Design review: a two-helix binding face against a UDP-glycosyltransferase 90A1-like protein

The target is a UDP-glycosyltransferase 90A1-like protein from Pentapetalae, and the sequence used may be only one domain of it. Enzymes of this family transfer sugars from activated nucleotide donors to other molecules.

Target sequence: MATSTPPTPPPHAVIFPFMAQGHTIPLLDISKALSSRGLKVTVVTTPQNAPFICSKVSDCSSISISVVPFPRVPDFPRGCKNTASLPSMELLVPFIAATKKMKQPFEALLKEMVERGSRPICVISDFFLSWTLDTCRSFGIPRVVSHGMGVLPMLFLKPFLLWMSNVKRRRFRVL

The site is mostly greasy. One target helix offers Met89, Leu92, Val93, Ile96 and Ala97, with Lys100 at its far end. Beside it lie Phe127 and Phe128 in a loop, then Ser130, Leu133 and Asp134 on a second helix. Arg143 and Val145 sit on strands, His147 and Met149 in loops, and Ser85 to Ser88 form another loop at the edge.

The binder is a 66-residue minibinder that meets this surface with its first and third helices.

Starting design: DLYEEQLRLAIKIKFAIKNGASEDKIEKAREKLEKFIKKNSKKEDDLPPDVRSFLADVKSFLASLQ

Predicted starting complex, target first:
């Protein structure tokens, strides 16, 4: 124990999935991959989706869950199931538009993280949560969009980790 | 509503891909969205922030399709 210098805190990534299993599961896989590589991960979600996420990551001590309020849209079924009962366009569009009600609570969460010295190096958020781009820009935090199901998360992990290492050293820009 | 129209067009492409629609049907939906984006890109600075953010994500999505 020759040094008195405190350890450098691990880089912090914020993951904000859309509230459907087909969009959530791939981002939880990314969260676990980042966690296994030494990142602190915060998954941002809603009260309704939090129990599902908790059940998937409960054994990962470097993944935490932050809940932001989102009132239910009264006539909208919970989440999209893929095959038997996809919601109509008339229901899905207003539900996605209503996610903008989470903008102010999400800004408060990011502000709190910055104030406590846990500034995220990036936010990875879903295509259906596009308003998060403006929020992240206002904090000067890079935002990476996830386009949903069918993406092979591990194929993009190496370039993302390289990018993060270079952002910490300030030698690269986002790909 | 510009935001909702962009969203409808993007969802059509995503569902067509998920449901295994023909490549011709997917390409026609992509062309419709690309025409919509082209019409609105000339006015990007005048767009509300939520519309502008979604337009950026739609462009990223189309690039991921090639």
């Amino acid at each position: 124990m020759a040094t008195s210098t405190p350890p450098t805190p691990p880089p912090h990534a914020v993951i904000f999935p859309f509230m459907a299993q087909g969009h959530t599961i791939p981002l939880l896989d990314i969260s676990k991959a980042l966690s296994s590589r030494g990142l602190k991960v915060t998954v941002v979600t809603t009260p309704q989706n939090a129990p599902f996420i908790c059940s998937k990551v409960s054994d990962c001590s470097s993944i935490s869950i932050s809940v932001v309020p989102f009132p239910r849209v009264p006539d909208f079924p919970r989440g999209c199931k893929n095959t038997a009962s996809l919601p109509s366009m008339e229901l899905l569009v207003p539900f996605i538009a209503a996610t903008k009600k989470m903008k102010q609570p999400f800004e408060a969460l990011l502000k709190e993280m910055v104030e406590r010295g846990s500034r995220p190096i990036c936010v990875i958020s879903d295509f259906f949560l596009s308003w998060t781009l403006d929020t992240c820009r206002s904090f000067g935090i890079p935002r990476v969009v996830s386009h949903g199901m069918g993406v092979l998360p591990m194929l993009f992990l190496k370039p993302f980790l390289l990018w993060m290492s270079n952002v910490k050293r300030r030698r690269f820009r986002v790909l | 509503d510009l935001y909702e129209e962009q969203l409808r067009l993007a969802i059509k492409i995503k569902f067509a891909i998920k449901n295994g629609a023909s490549e011709d049907k997917i390409e026609k939906a992509r062309e419709k969205l690309e025409k919509f984006i082209k019409k609105n890109s000339k006015k990007e600075d005048d767009l509300p922030p939520d519309v502008r953010s979604f337009l950026a994500d739609v462009k990223s999505f189309l690039a991921s399709l090639q």

In the starting model, binder Leu7, Ile11 and Phe15 lay against the hydrophobic target helix, with Leu7 and Ile11 also reaching Phe128. On the third helix, Phe54, Val58 and Phe61 met Phe127. Two salt bridges framed the site: binder Asp50 with target Lys100, and binder Asp57 with target Arg143. Everything here is computed, not measured: the structures are models, and the outcomes are a model's judgement of each interface. Each trial was compared with the running best, the strongest design up to that point.

1. Trial 1 paired two swaps on the first helix, lysine 14 to arginine and asparagine 19 to tyrosine. Lys14 touched target Phe127 and Phe128, and its side chain hydrogen-bonded to the backbone of His147. Asn19 had no steady contact. The double variant was thought to leave this binder less able to bind the target, so the running best stayed as it was. In the model, Arg14 kept all of Lys14's contacts and added one with the His147 side, while Tyr19 still found no steady partner. The contacts do not explain the predicted loss.

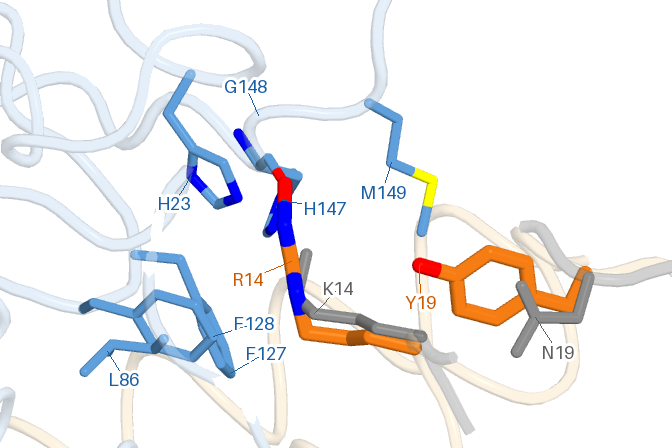
Lysine 14 to arginine and asparagine 19 to tyrosine, with the old side chains in gray, the new ones in orange and target residues, including Phe127, Phe128 and His147, in blue. The close-ups each come from a single predicted structure, whose polar contacts are dashed; a bond that most other predictions lack is treated as absent in the text.

2. Trial 2 combined isoleucine 11 to leucine with lysine 14 to glutamate. Ile11 sat against target Met89, Leu92 and Phe128; Lys14 had the contacts described above. Under this pair, the interface was predicted to become neither stronger nor weaker, and the swaps were not carried forward. Leu11 kept its three neighbors and added Ile96. Glu14 gave up Phe127 and the bond to the His147 backbone, but hydrogen-bonded to His23 and touched Phe128 and Met149. Elsewhere, Arg8 gained Val93, the backbone of Phe61 gained a hydrogen bond to His147, and Val58 lost Phe127. Gains and losses may simply have offset each other.

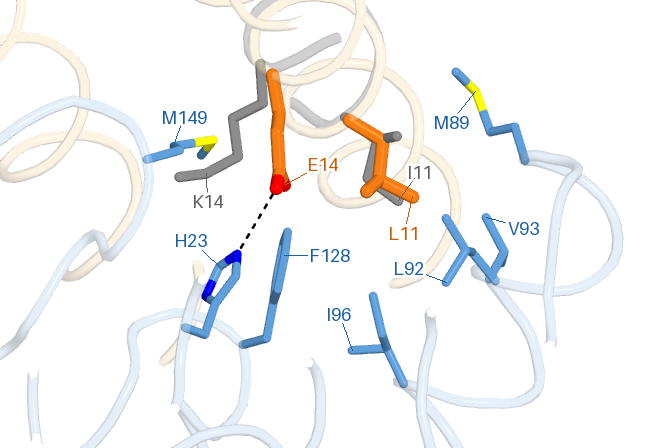
Isoleucine 11 to leucine and lysine 14 to glutamate, near target His23, Leu92, Ile96, Phe128 and Met149.

3. Trial 3 joined isoleucine 11 to methionine with serine 60 to asparagine. Ile11 again started against Met89, Leu92 and Phe128, while Ser60, on the third helix, only grazed Val145 and His147. Against the target, the double variant was predicted to perform far worse than the running best, which was kept. The model did not place the binder reliably, so there are no new contacts to read. Methionine is itself hydrophobic, so greasiness alone does not account for the result, and the pair leaves open which swap mattered.

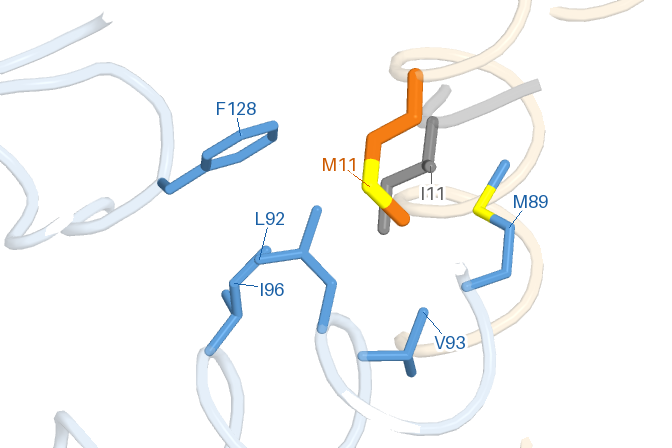
Isoleucine 11 to methionine, beside target Met89, Leu92, Val93, Ile96 and Phe128.

4. Trial 4 made a single swap, tyrosine 3 to tryptophan, near the start of the first helix. Tyr3 touched only target Ala97. With tryptophan there, this binder was predicted to grip the target better, and the swap was carried forward into a new running best. Trp3 reached Ile96 and Lys100 as well as Ala97, and Arg8 gained contact with Val93. The likely reason is size: the larger aromatic ring covers more of this end of the target helix.

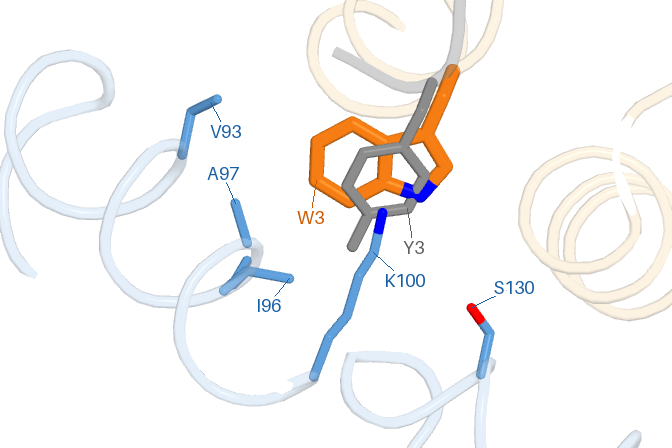
Tyrosine 3 to tryptophan, near target Ile96, Ala97 and Lys100.

5. Trial 5 put two tyrosines on the first helix, arginine 8 to tyrosine and asparagine 19 to tyrosine. Arg8 lay along target Met89 and Val93, and Asn19 made only a glancing contact with Thr83. The double variant was thought to leave this binder far less able to bind the target, and neither swap was kept. No dependable pose came out of the model, so the contacts cannot say why. Tyrosine does lack arginine's positive charge, but the pairing prevents blaming position 8 alone.

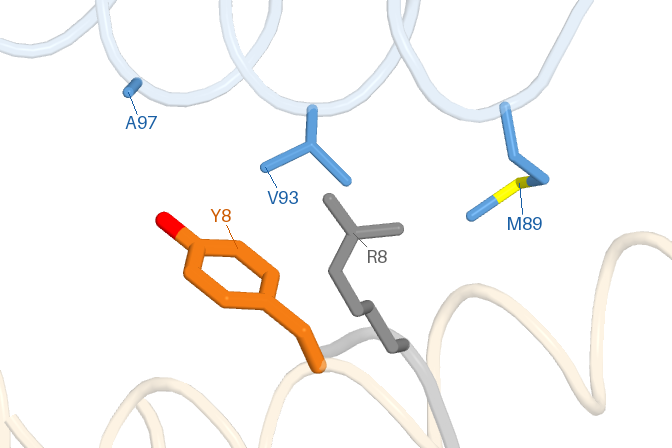
Arginine 8 to tyrosine, beside target Met89, Val93 and Ala97.

6. Trial 6 changed both helices, with isoleucine 11 to tyrosine and aspartate 57 to glutamate. Ile11 filled the space by Met89, Leu92 and Phe128. Asp57 touched Phe127, Ser130 and Val145 and formed the salt bridge with target Arg143. Under these swaps, the interface was predicted to become much weaker, and the running best stood. Again the modelled pose was too uncertain to interpret. Glutamate keeps the negative charge but is longer, and tyrosine is bulkier and more polar than isoleucine; either change may have fitted badly.

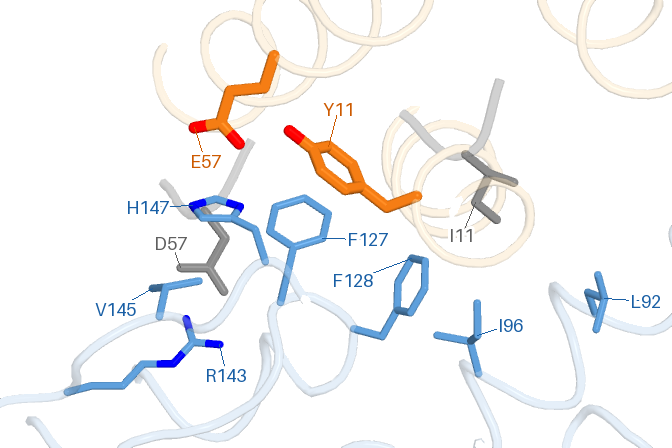
Isoleucine 11 to tyrosine and aspartate 57 to glutamate, near target Leu92, Phe127, Phe128 and Arg143.

7. Trial 7 paired lysine 18 to glutamate with valine 58 to serine. Lys18, late in the first helix, touched target Met149, and Val58, on the third, touched Phe127. Against the target, the double variant was predicted to perform better than the running best, and both swaps were carried forward. Glu18 moved to Leu86, while Ser58 kept only a slight contact with Phe127. Phe15 gained Met89, and the backbone of Phe61 gained a hydrogen bond to His147. Those gains may have helped, but the direct contacts of the two new residues do not explain the improvement, and the credit cannot be divided.

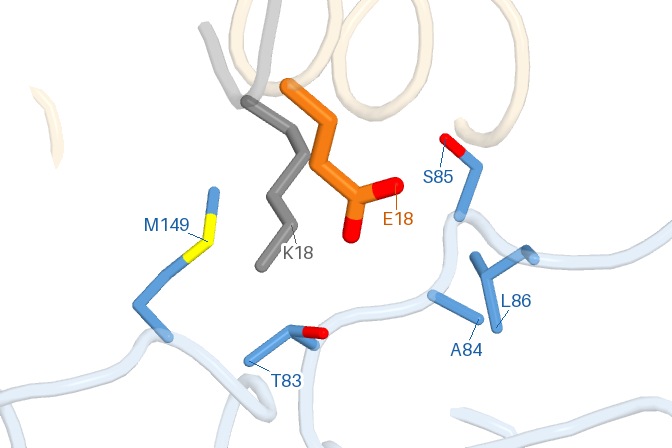
Lysine 18 to glutamate, near target Thr83, Leu86 and Met149.

8. Trial 8 tested two polar swaps, glutamate 4 to glutamine and serine 53 to asparagine. Glu4 rested on target Val93 and Ser53 on Leu133. With both in place, this binder was predicted to grip the target about the same, and the running best was left unchanged. Gln4 still met Val93 and Asn53 still met Leu133; the one listed loss was Ala10's contact with Phe127. Since Val93 is uncharged, a charge at position 4 probably matters little to it.

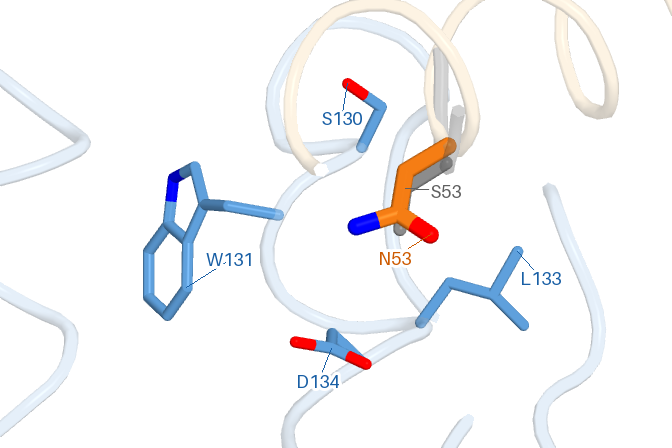
Serine 53 to asparagine, near target Ser130, Leu133 and Asp134.

9. Trial 9 altered two neighbors on the third helix, phenylalanine 54 to serine and aspartate 57 to methionine. Phe54 covered target Phe127 and Ser130, and Asp57 held its salt bridge with Arg143 alongside contacts with Phe127, Ser130 and Val145. The double variant was thought to leave this binder far less able to bind the target, and it was set aside. The model gave no trustworthy pose. The pair removes a large hydrophobic side chain and the negative charge facing Arg143, and either loss could plausibly be costly.

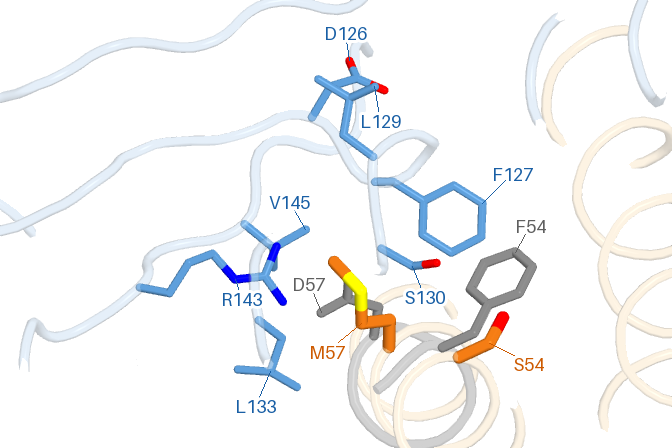
Phenylalanine 54 to serine and aspartate 57 to methionine, near target Phe127, Ser130, Arg143 and Val145.

10. Trial 10 made one swap, leucine 7 to tyrosine, in the middle of the first helix's contact face. Leu7 touched target Val93, Ile96 and Phe128. Under this swap, the interface was predicted to become weaker, and leucine was retained. Tyr7 kept Ile96 and Phe128 and gained side-chain hydrogen bonds to Ser130 and to the backbone of Phe127, but it lost Val93, and Lys12 lost Met89. The new polar bonds apparently did not repay the poorer fit of a bulkier, more polar side chain among hydrophobic neighbors.

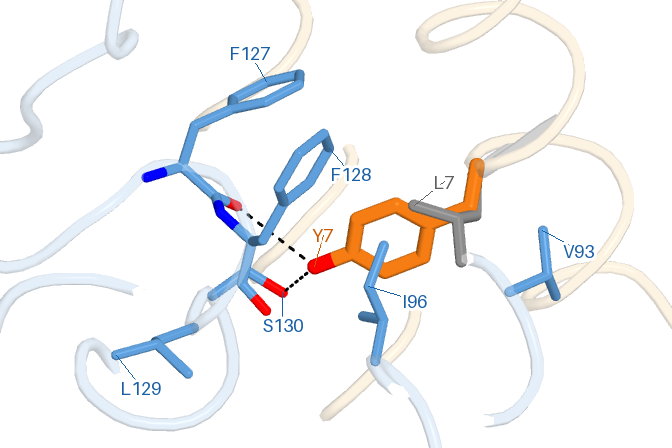
Leucine 7 to tyrosine, near target Val93, Ile96, Phe127, Phe128 and Ser130.

11. Trial 11 was also a single swap, lysine 12 to leucine. Lys12 touched only target Met89. Against the target, the variant was predicted to perform on par with the running best, and it was not carried forward. Leu12 held the same contact with Met89, while Ala10 lost Phe127. Met89 can be met by leucine or by the hydrophobic part of a lysine chain, which probably explains the small effect.

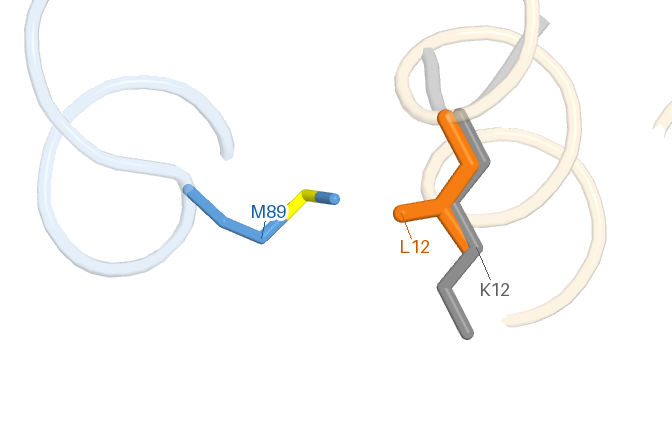
Lysine 12 to leucine, beside target Met89.

12. Trial 12 combined glutamate 4 to arginine with serine 64 to phenylalanine. Glu4 sat on target Val93, and Ser64, near the end of the third helix, only brushed His147. With both swaps, this binder was predicted to grip the target about the same, so the running best remained. Arg4 kept Val93. Phe64 made fuller contact with His147 and reached Met149, which Phe61 now touched too. Against that, Arg8 lost Val93 and the backbone of Phe61 lost its hydrogen bond to His147. The added aromatic surface may have been offset by these losses.

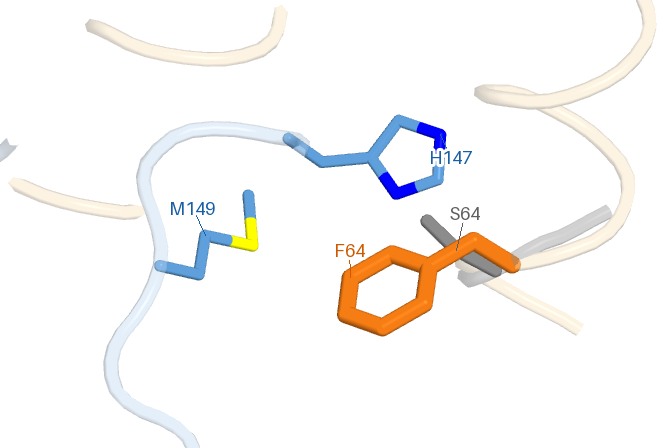
Serine 64 to phenylalanine, beside target His147 and Met149.

13. Trial 13 returned to position 14 with one swap, lysine to valine. Lys14 still touched target Phe127 and Phe128 and hydrogen-bonded to the backbone of His147. The variant was thought to leave this binder just as able to bind the target, and lysine stayed in the running best. Val14 touched Met149 instead, losing all of lysine's listed contacts. Phe61 gained Met149, while Ala10 and Asp57 each lost Phe127. The hydrogen bond from Lys14 therefore looks dispensable in the model, perhaps because the hydrophobic contacts with Met149 compensate.

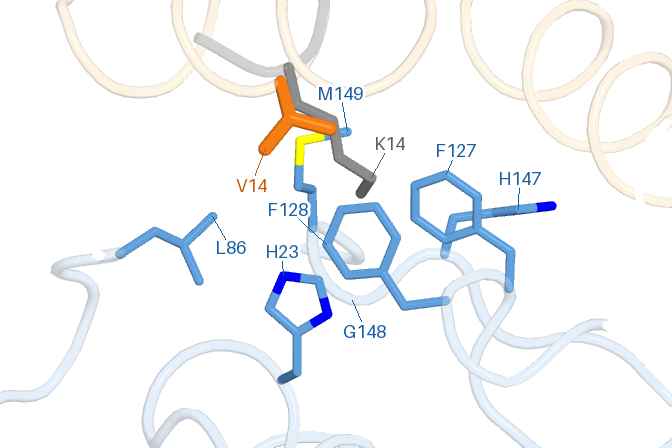
Lysine 14 to valine, near target Phe127, Phe128, His147 and Met149.

14. Trial 14 paired arginine 8 to leucine with glutamate 18 to aspartate. Arg8 lay on target Met89 and Val93, and Glu18 on Leu86. Under these swaps, the interface was predicted to become much weaker, and both were dropped. The model offered no reliable pose. Leucine might be expected to suit Met89 and Val93, and aspartate keeps glutamate's charge, so simple chemistry does not explain the size of the fall.

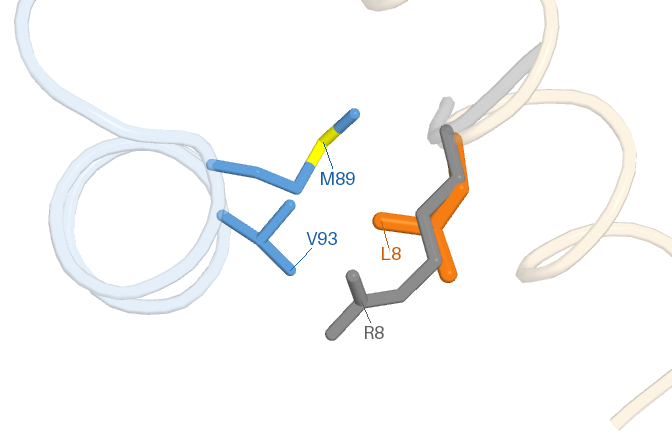
Arginine 8 to leucine, laid onto the earlier design's pose beside target Met89 and Val93.

15. Trial 15 changed two aromatics on the third helix, phenylalanine 54 to leucine and phenylalanine 61 to tyrosine. Phe54 touched target Phe127 and Ser130. Phe61 touched Phe127 and His147, and its backbone hydrogen-bonded to His147. Against the target, the double variant was predicted to perform better than the running best, and both swaps were carried forward. Leu54 and Tyr61 kept the same side-chain neighbors, though the backbone bond at 61 was no longer listed. Tyrosine's added polarity may suit the neighborhood of His147, but the contacts do not settle which swap helped.

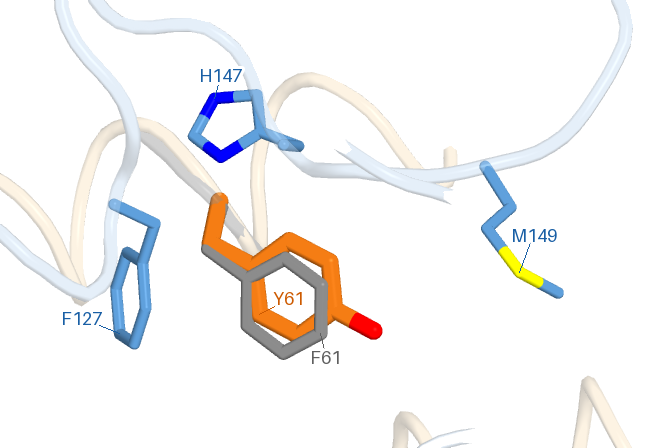
Phenylalanine 61 to tyrosine, near target Phe127, His147 and Met149.

The design from trial 15 was the overall best, and it was predicted to be far better than the start. It carries tryptophan 3, glutamate 18, leucine 54, serine 58 and tyrosine 61.

Final design: DLWEEQLRLAIKIKFAIENGASEDKIEKAREKLEKFIKKNSKKEDDLPPDVRSLLADSKSYLASLQ

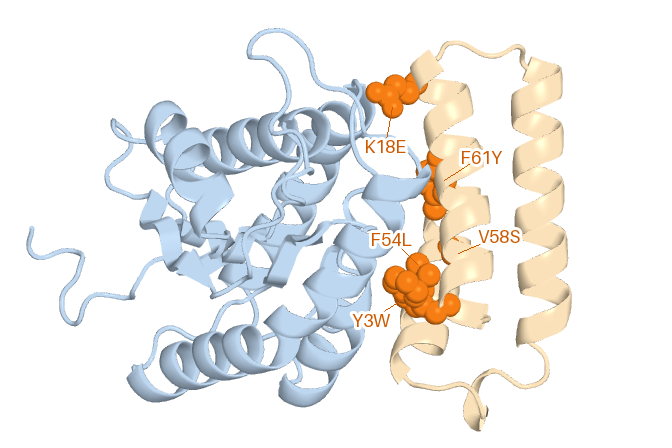
The whole final complex, with the target in pale blue, the binder in pale orange and the side chains that differ from the start as orange spheres.

What this target wants from a binder, as far as the predictions go, is a hydrophobic first helix and a third helix that mixes greasy contacts with well-placed negative charge. On the first helix, they favor a large aromatic at position 3, where tryptophan reached Ile96, Ala97 and Lys100, and leucine at position 7, where tyrosine alone was costly. Position 11 favors isoleucine or leucine; methionine and tyrosine appeared only in pairs that fell badly, so caution there is sensible but not proven.

Arginine at position 8 is best kept, since both replacements sat in badly failing pairs, though neither was tested alone. Positions 4, 12 and 14 look more forgiving. Glutamine and arginine at 4, leucine at 12, and valine or glutamate at 14 all left the prediction about level, some of them alongside another swap. Arginine at 14 came only in a losing pair with tyrosine 19, a tyrosine that also featured in a second, heavier loss.

On the third helix, the predictions favor keeping aspartate at 57, opposite Arg143; both replacements came in pairs that fell far. Aspartate 50, opposite Lys100, was never varied, but its charge match argues for leaving it. Position 54 favors a hydrophobic side chain such as leucine, with serine there best avoided, and position 61 favors an aromatic that meets Phe127 and His147. Glutamate 18 and serine 58 improved the prediction together, so they are best kept together until each is tested alone.